# Tuning a minibinder against RlpA

The target is the probable endolytic peptidoglycan transglycosylase RlpA from a Saprospiraceae bacterium.

Target sequence: MLYRIFIILTILTSKSCPQQPDFNYYEEGIASYYHDALEGNLTANGEVFTQDKLTAAHRTLPFGTRVLVHRPEVDKSIWVTINDRGPFNYKRIIDLSRSAADSLGMVHDGISDVIIKARVADSHSNVGDD

Starting binder: MENFYKYFESEEEYFLFKGLIILQAYAKSGSEVVELVKNGDEKTRKKVLDFLNSIYDEFFPIPNNVDKEKLEKKVKEFLK

Every structure and outcome here is a computed prediction, with nothing measured at the bench.

## The binder's loop and second helix

Round 1 changes binder proline 63 to tyrosine, and predicted binding is greatly reduced. This loop proline lies against the target's Tyr33, His35 and Gly110. The variant cannot be placed with confidence, so its contacts are unknown, but plausibly the site needs a compact ring that also stiffens the backbone.

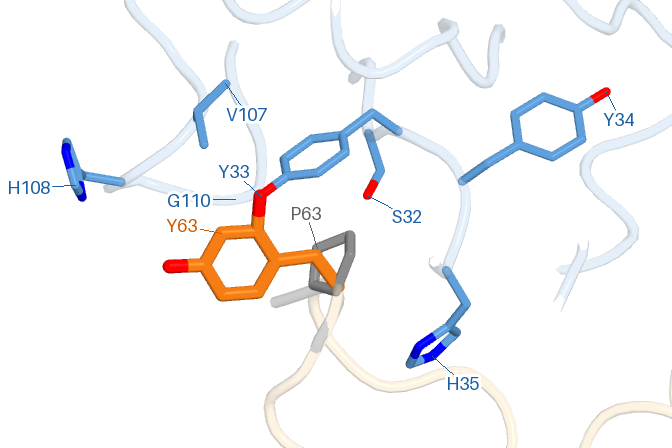
Proline 63 to tyrosine near target Tyr33, His35 and Gly110, with the old side chain gray, the new orange and the target blue. Dashes in these pictures mark polar contacts in a single prediction; the discussion ignores those that don't recur across predictions.

Round 2 combines serine 54 to glutamate, in helix 4, with proline 61 to arginine, in the loop. The pair is predicted to bind better and becomes the running best. Position 54 has no lasting target contact either way, while Arg61 rests on target Ile111, which the proline only grazed. Binder Lys18 gains a hydrogen bond to the target's Arg85 backbone, though binder Asp57 loses one to target Asn89. The arginine's reach may help, but neither substitution is tested alone.

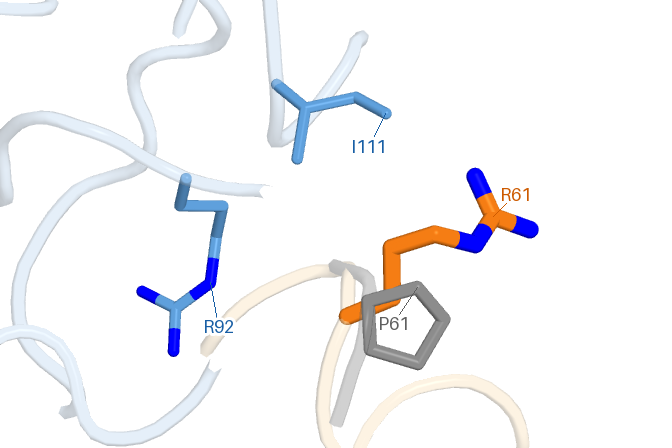
Proline 61 to arginine, with target Arg92 and Ile111.

Round 3 tries phenylalanine 15 to leucine and lysine 18 to tryptophan, both in helix 2, for a predicted loss. Leu15 keeps target Phe88 but lets go of Arg85 and Gly86. Trp18 spreads over target Leu38, Asn41 and Leu42, giving up the lysine's salt bridge to Asp84 and hydrogen bond to Arg85. The extra packing may be poor compensation for those polar links.

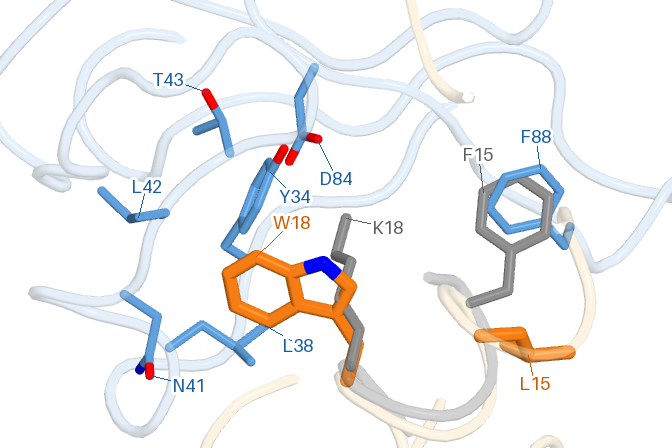
Lysine 18 to tryptophan and phenylalanine 15 to leucine, with target Leu38, Asp84 and Phe88.

In round 4, isoleucine 21 to alanine and asparagine 64 to glutamine together score far below the running best. On helix 2, alanine hardly reaches target Ala37 and Leu38, which isoleucine covered. In the loop, the longer glutamine loses the asparagine's hydrogen bonds to target His35 and Asp36. Either could be costly.

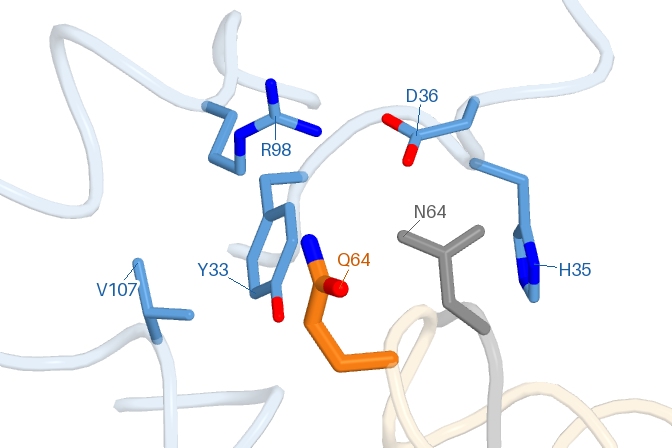
Asparagine 64 to glutamine, with target His35, Asp36 and Arg98.

Round 5 repeats proline 63 to tyrosine on the current running best, and it is predicted to bind much worse. The proline here nestles against target Tyr33, Tyr34 and His35, and the variant again has no reliable placement.

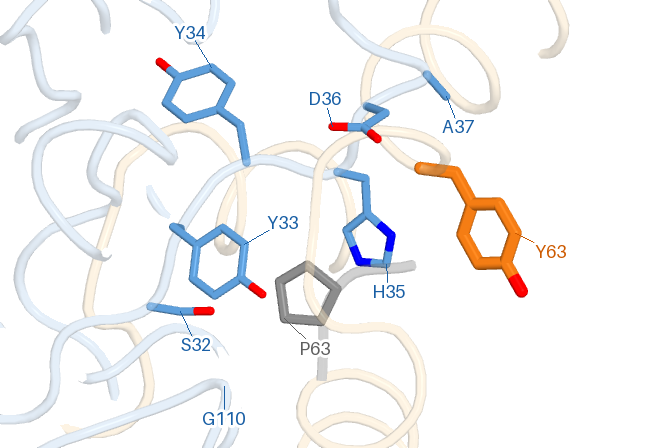
Proline 63 to tyrosine, laid onto the earlier design's pose, with target Tyr33, Tyr34 and His35.

Round 6 pairs tyrosine 14 to asparagine with phenylalanine 60 to lysine, and predicted binding is reduced. From helix 2, Tyr14 covers target Thr43, Ala44, Asp84 and Arg85, hydrogen bonding to Asp84 and the Ala44 backbone. Asparagine touches only target Phe88. In the loop, Lys60 still leans on target His35 and adds a salt bridge to Asp95, but the backbone hydrogen bond to His35 goes. The new charge pair apparently cannot offset the losses.

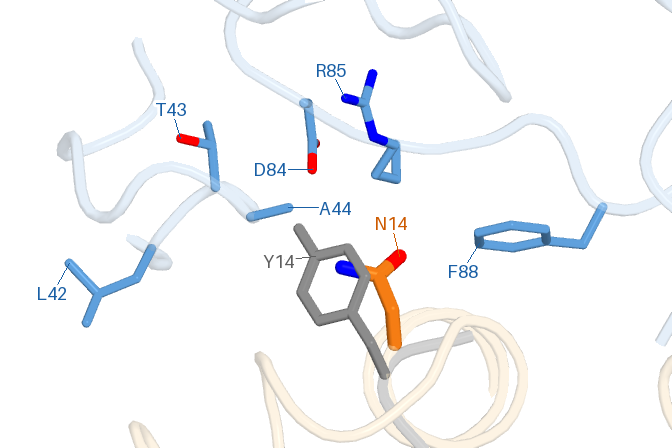
Tyrosine 14 to asparagine, with target Ala44, Asp84 and Phe88.

Round 7 brings asparagine 53 to phenylalanine, in helix 4, alongside proline 63 to tyrosine. The result is a large predicted loss. Asn53 only brushed target Phe88 and Asn89, and the variant's position is too uncertain to read. Since Tyr63 does this alone, we learn little about Phe53.

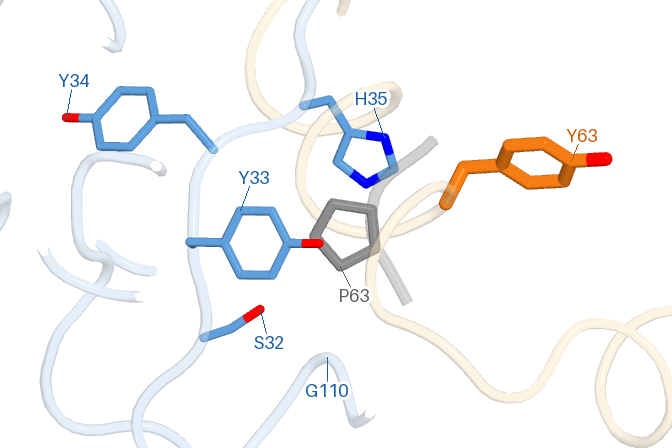
Proline 63 to tyrosine, laid onto the earlier design's pose, with target Tyr33, His35 and Gly110.

## The first helix and the surface around target His35

Round 8 changes asparagine 3 to tyrosine and leaves predicted binding essentially unchanged, so it is not kept. This helix 1 residue only skims target Phe63, and tyrosine finds no stable partner. Binder Phe4 settles onto target Ala44, without evident benefit.

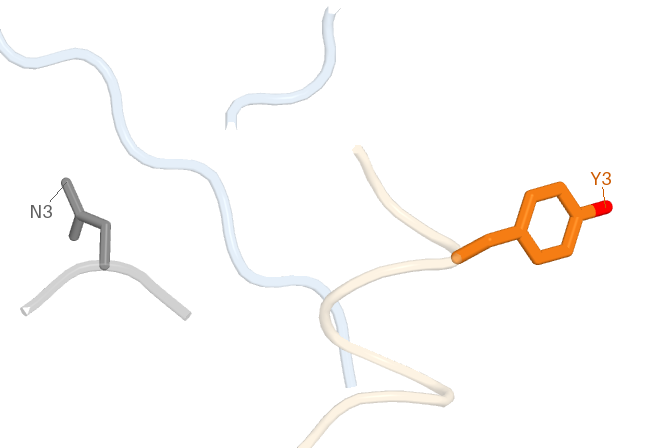
Asparagine 3 to tyrosine, the old binder laid onto the new pose, with no target residue close enough to draw.

With proline 63 to threonine in round 9, the design scores far below the running best. Once more the complex cannot be modelled with confidence. Threonine is small, so bulk alone seems an insufficient explanation at this position. Proline's fit against target Tyr33 to His35, or its restraint of the loop, probably matters.

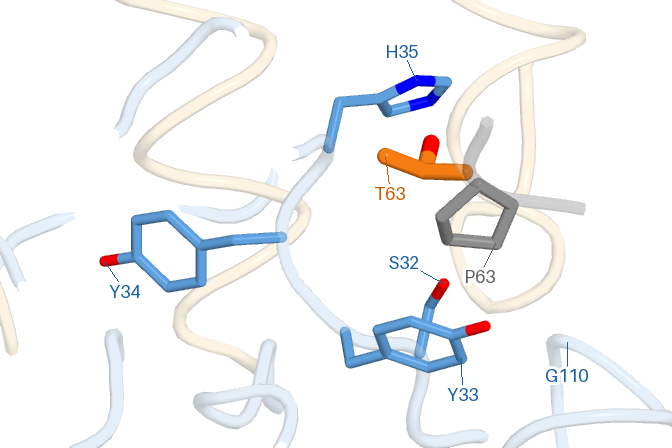
Proline 63 to threonine, laid onto the earlier design's pose, with target Tyr33, Tyr34 and His35.

Round 10 makes two polar substitutions, isoleucine 22 to threonine and isoleucine 62 to asparagine, and predicted binding falls sharply. On helix 2, Thr22 keeps target His35 but loses Leu38. In the loop, Asn62 meets target Gly110, which the isoleucine barely reached, yet binder Asn64 loses its whole hold on target Asp36. Thinner hydrophobic packing and a shifted loop are both plausible causes.

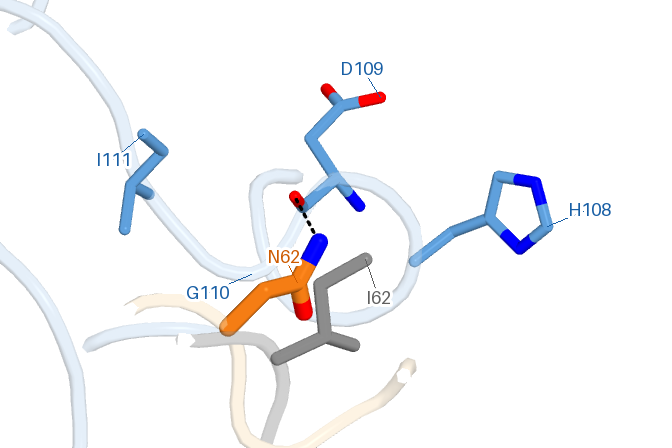
Isoleucine 62 to asparagine, with target His108 to Ile111.

Asparagine 3 to leucine, in round 11, scores level with the running best and is set aside. The leucine merely grazes target Leu42, as befits a position at the rim of the interface.

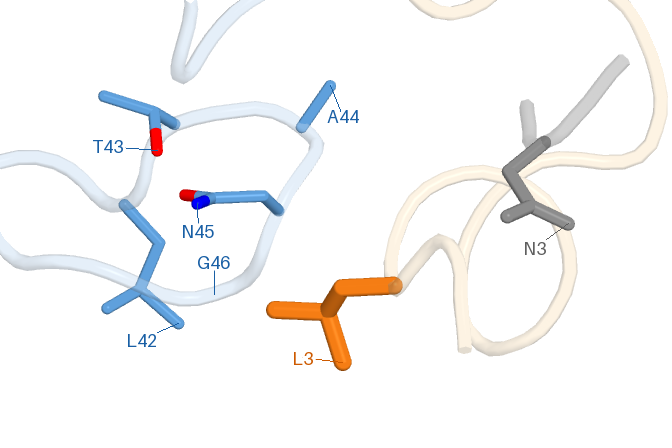
Asparagine 3 to leucine, the old binder laid onto the new pose, with target Leu42 to Gly46.

Round 12 takes tyrosine 26 to asparagine, a predicted gain that is carried forward. This helix 2 position keeps its hydrogen bond to target His35 while shedding the ring's packing. The backbone hydrogen bond to His35 passes from binder Phe60 to Pro63, and binder Asp57 regains its bond to target Asn89. A smaller polar group may let the loop seat better around the histidine.

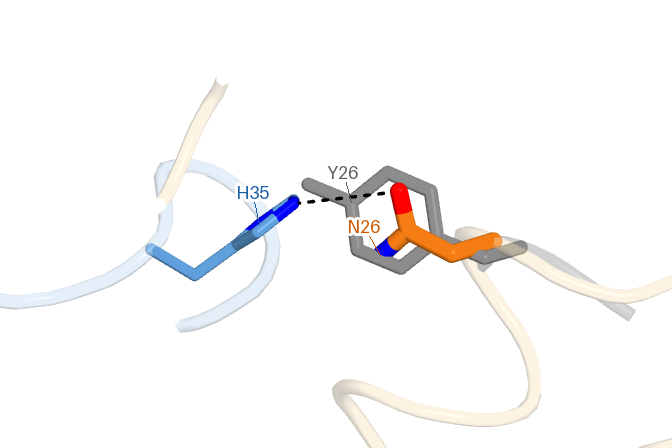
Tyrosine 26 to asparagine, with target His35.

In round 13, asparagine 64 to lysine is predicted to bind far worse. The hydrogen bonds and packing with target Asp36 vanish, and the lysine's positive charge ends up near target Arg98. Repulsion may contribute, but neutral glutamine also lost these bonds, which suggests that the site needs asparagine's short amide.

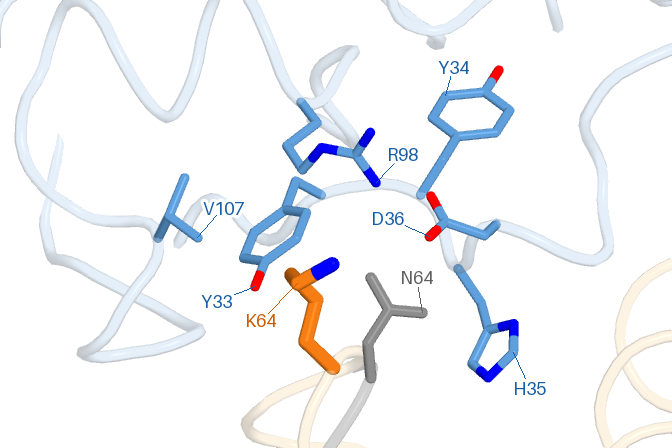
Asparagine 64 to lysine, with target Asp36 and Arg98.

## Around target Ala44 and Phe88

Round 14 joins asparagine 3 to aspartate with phenylalanine 15 to asparagine. Predicted binding is about the same, and neither is retained. Asp3 stays peripheral, while Asn15, like the earlier leucine, holds target Phe88 but not Arg85 or Gly86. Those contacts look dispensable, which points toward Trp18 as the likelier problem in round 3.

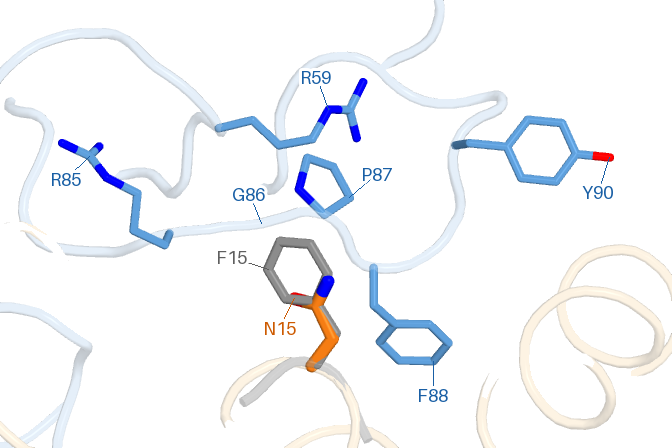
Phenylalanine 15 to asparagine, with target Arg85, Gly86 and Phe88.

Round 15 introduces tyrosine 5 to methionine and phenylalanine 17 to tyrosine. Predicted binding is improved, making this the running best. In helix 1, Met5 sits on target Ala44 as the tyrosine did. In helix 2, Tyr17 just brushes target Asn41, where phenylalanine had no regular contact. Such small differences do not explain the gain or show which substitution supplies it.

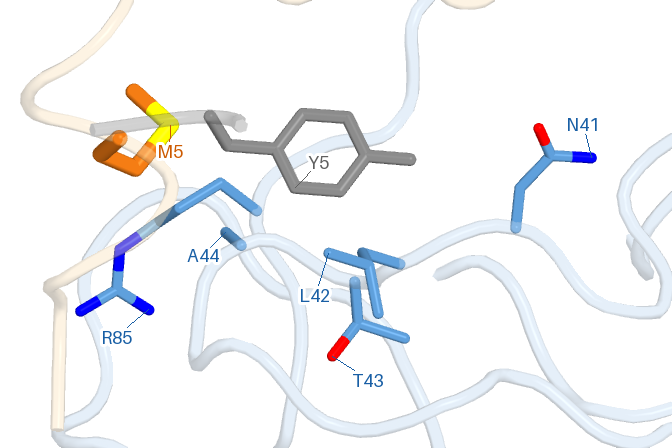
Tyrosine 5 to methionine, with target Thr43, Ala44 and Arg85.

Round 16 tests asparagine 53 to phenylalanine with phenylalanine 60 to glutamine, and the design scores far below the running best. Position 53 lies against target Phe88 both before and after. Gln60 leaves target His35 and makes a backbone hydrogen bond with Arg92, while binder Pro63 loses its bond to His35. Suspicion falls on the loop.

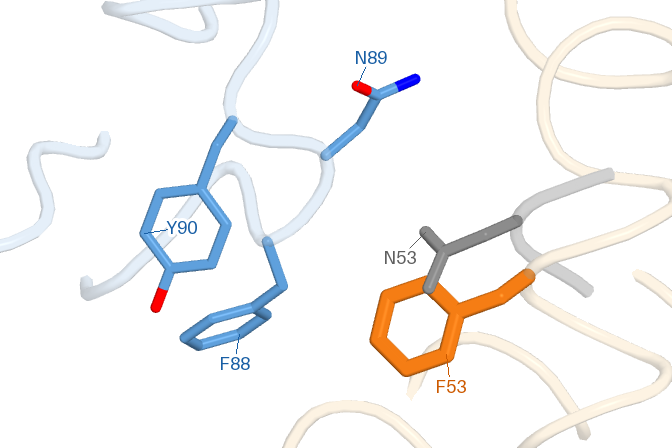
Asparagine 53 to phenylalanine, with target Phe88, Asn89 and Tyr90.

## The loop and the far side of the interface

Round 17 makes phenylalanine 60 to glutamine alone, for a large predicted loss. Glutamine has no lasting target contact, and the bond from binder Pro63 to target His35 disappears again. This substitution is thus enough to account for round 16. Packing on the histidine probably steadies the loop, which would fit the milder loss in round 6, where lysine kept that contact.

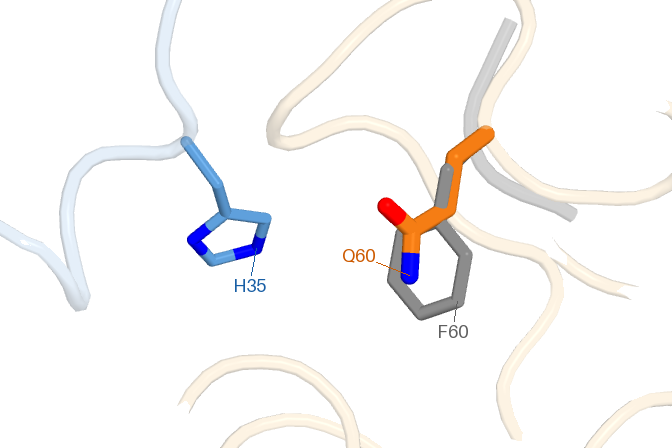
Phenylalanine 60 to glutamine, with target His35.

In round 18, phenylalanine 4 to asparagine together with tyrosine 14 to arginine is predicted to bind worse. In helix 1, Phe4 covered target Leu42 to Ala44, with a main-chain hydrogen bond to Ala44, and asparagine retains none of this. Arg14 touches target Ala44 but loses the tyrosine's hydrogen bonds and forms no salt bridge with Asp84. Binder Met5 also slips off target Ala44. Both rings may help anchor this patch, though their roles are not separated.

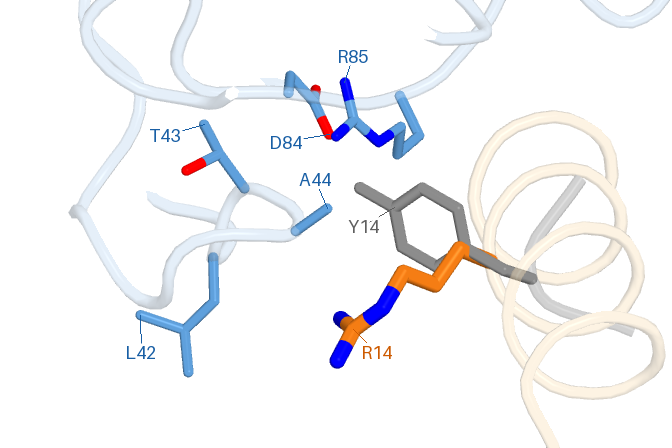
Tyrosine 14 to arginine, with target Ala44, Asp84 and Arg85.

Round 19 changes valine 66 to isoleucine, and predicted binding is reduced, so it is dropped. Either loop residue only grazes target His35. Binder Asn64 now leans on that histidine, but binder Phe60 loses its packing there and Pro63 its hydrogen bond. The extra methyl group seems to nudge the loop out of register.

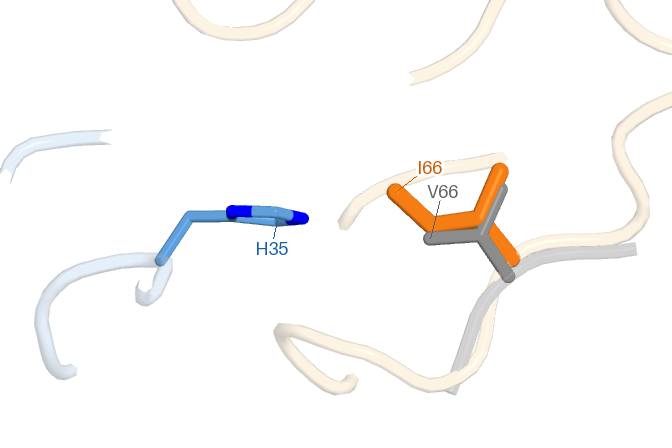
Valine 66 to isoleucine, with target His35.

## The complex as a whole

The best design overall comes from round 15. It carries tyrosine 5 to methionine, phenylalanine 17 to tyrosine, tyrosine 26 to asparagine, serine 54 to glutamate and proline 61 to arginine. It is predicted to bind far better than the start, with a confidently modelled interface.

Final binder: MENFMKYFESEEEYFLYKGLIILQANAKSGSEVVELVKNGDEKTRKKVLDFLNEIYDEFFRIPNNVDKEKLEKKVKEFLK

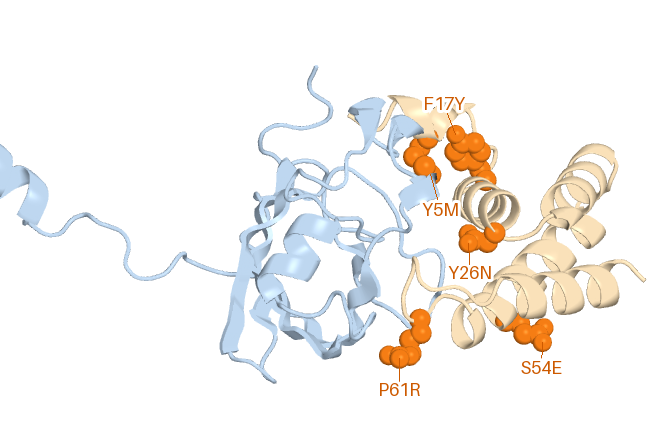
The final complex, target pale blue and binder pale orange, with side chains that differ from the start as orange spheres.

Above all, the predictions favor a precisely seated loop around target His35 and Asp36. That means phenylalanine at binder position 60, proline at 63, asparagine at 64 and valine rather than isoleucine at 66, with a small hydrogen-bonding side chain at 26.

On evidence from paired substitutions, they also favor aromatic rings at binder 4 and 14 around target Ala44, lysine at 18 for target Asp84, and branched hydrophobic residues at 21 and 22 over target Leu38. Binder Arg61 on target Ile111 accompanies a predicted gain. Helix 4 completes the modelled interface, covering target Phe88 and pairing binder Asp57 with target Lys91, though that salt bridge goes untested.

Binder position 3 is tolerant, and 15 appears to be. The changes to avoid are replacing the binder's Pro63, putting glutamine at 60, placing a longer or positive side chain at 64 near target Arg98, and trading established hydrogen bonds for bulk.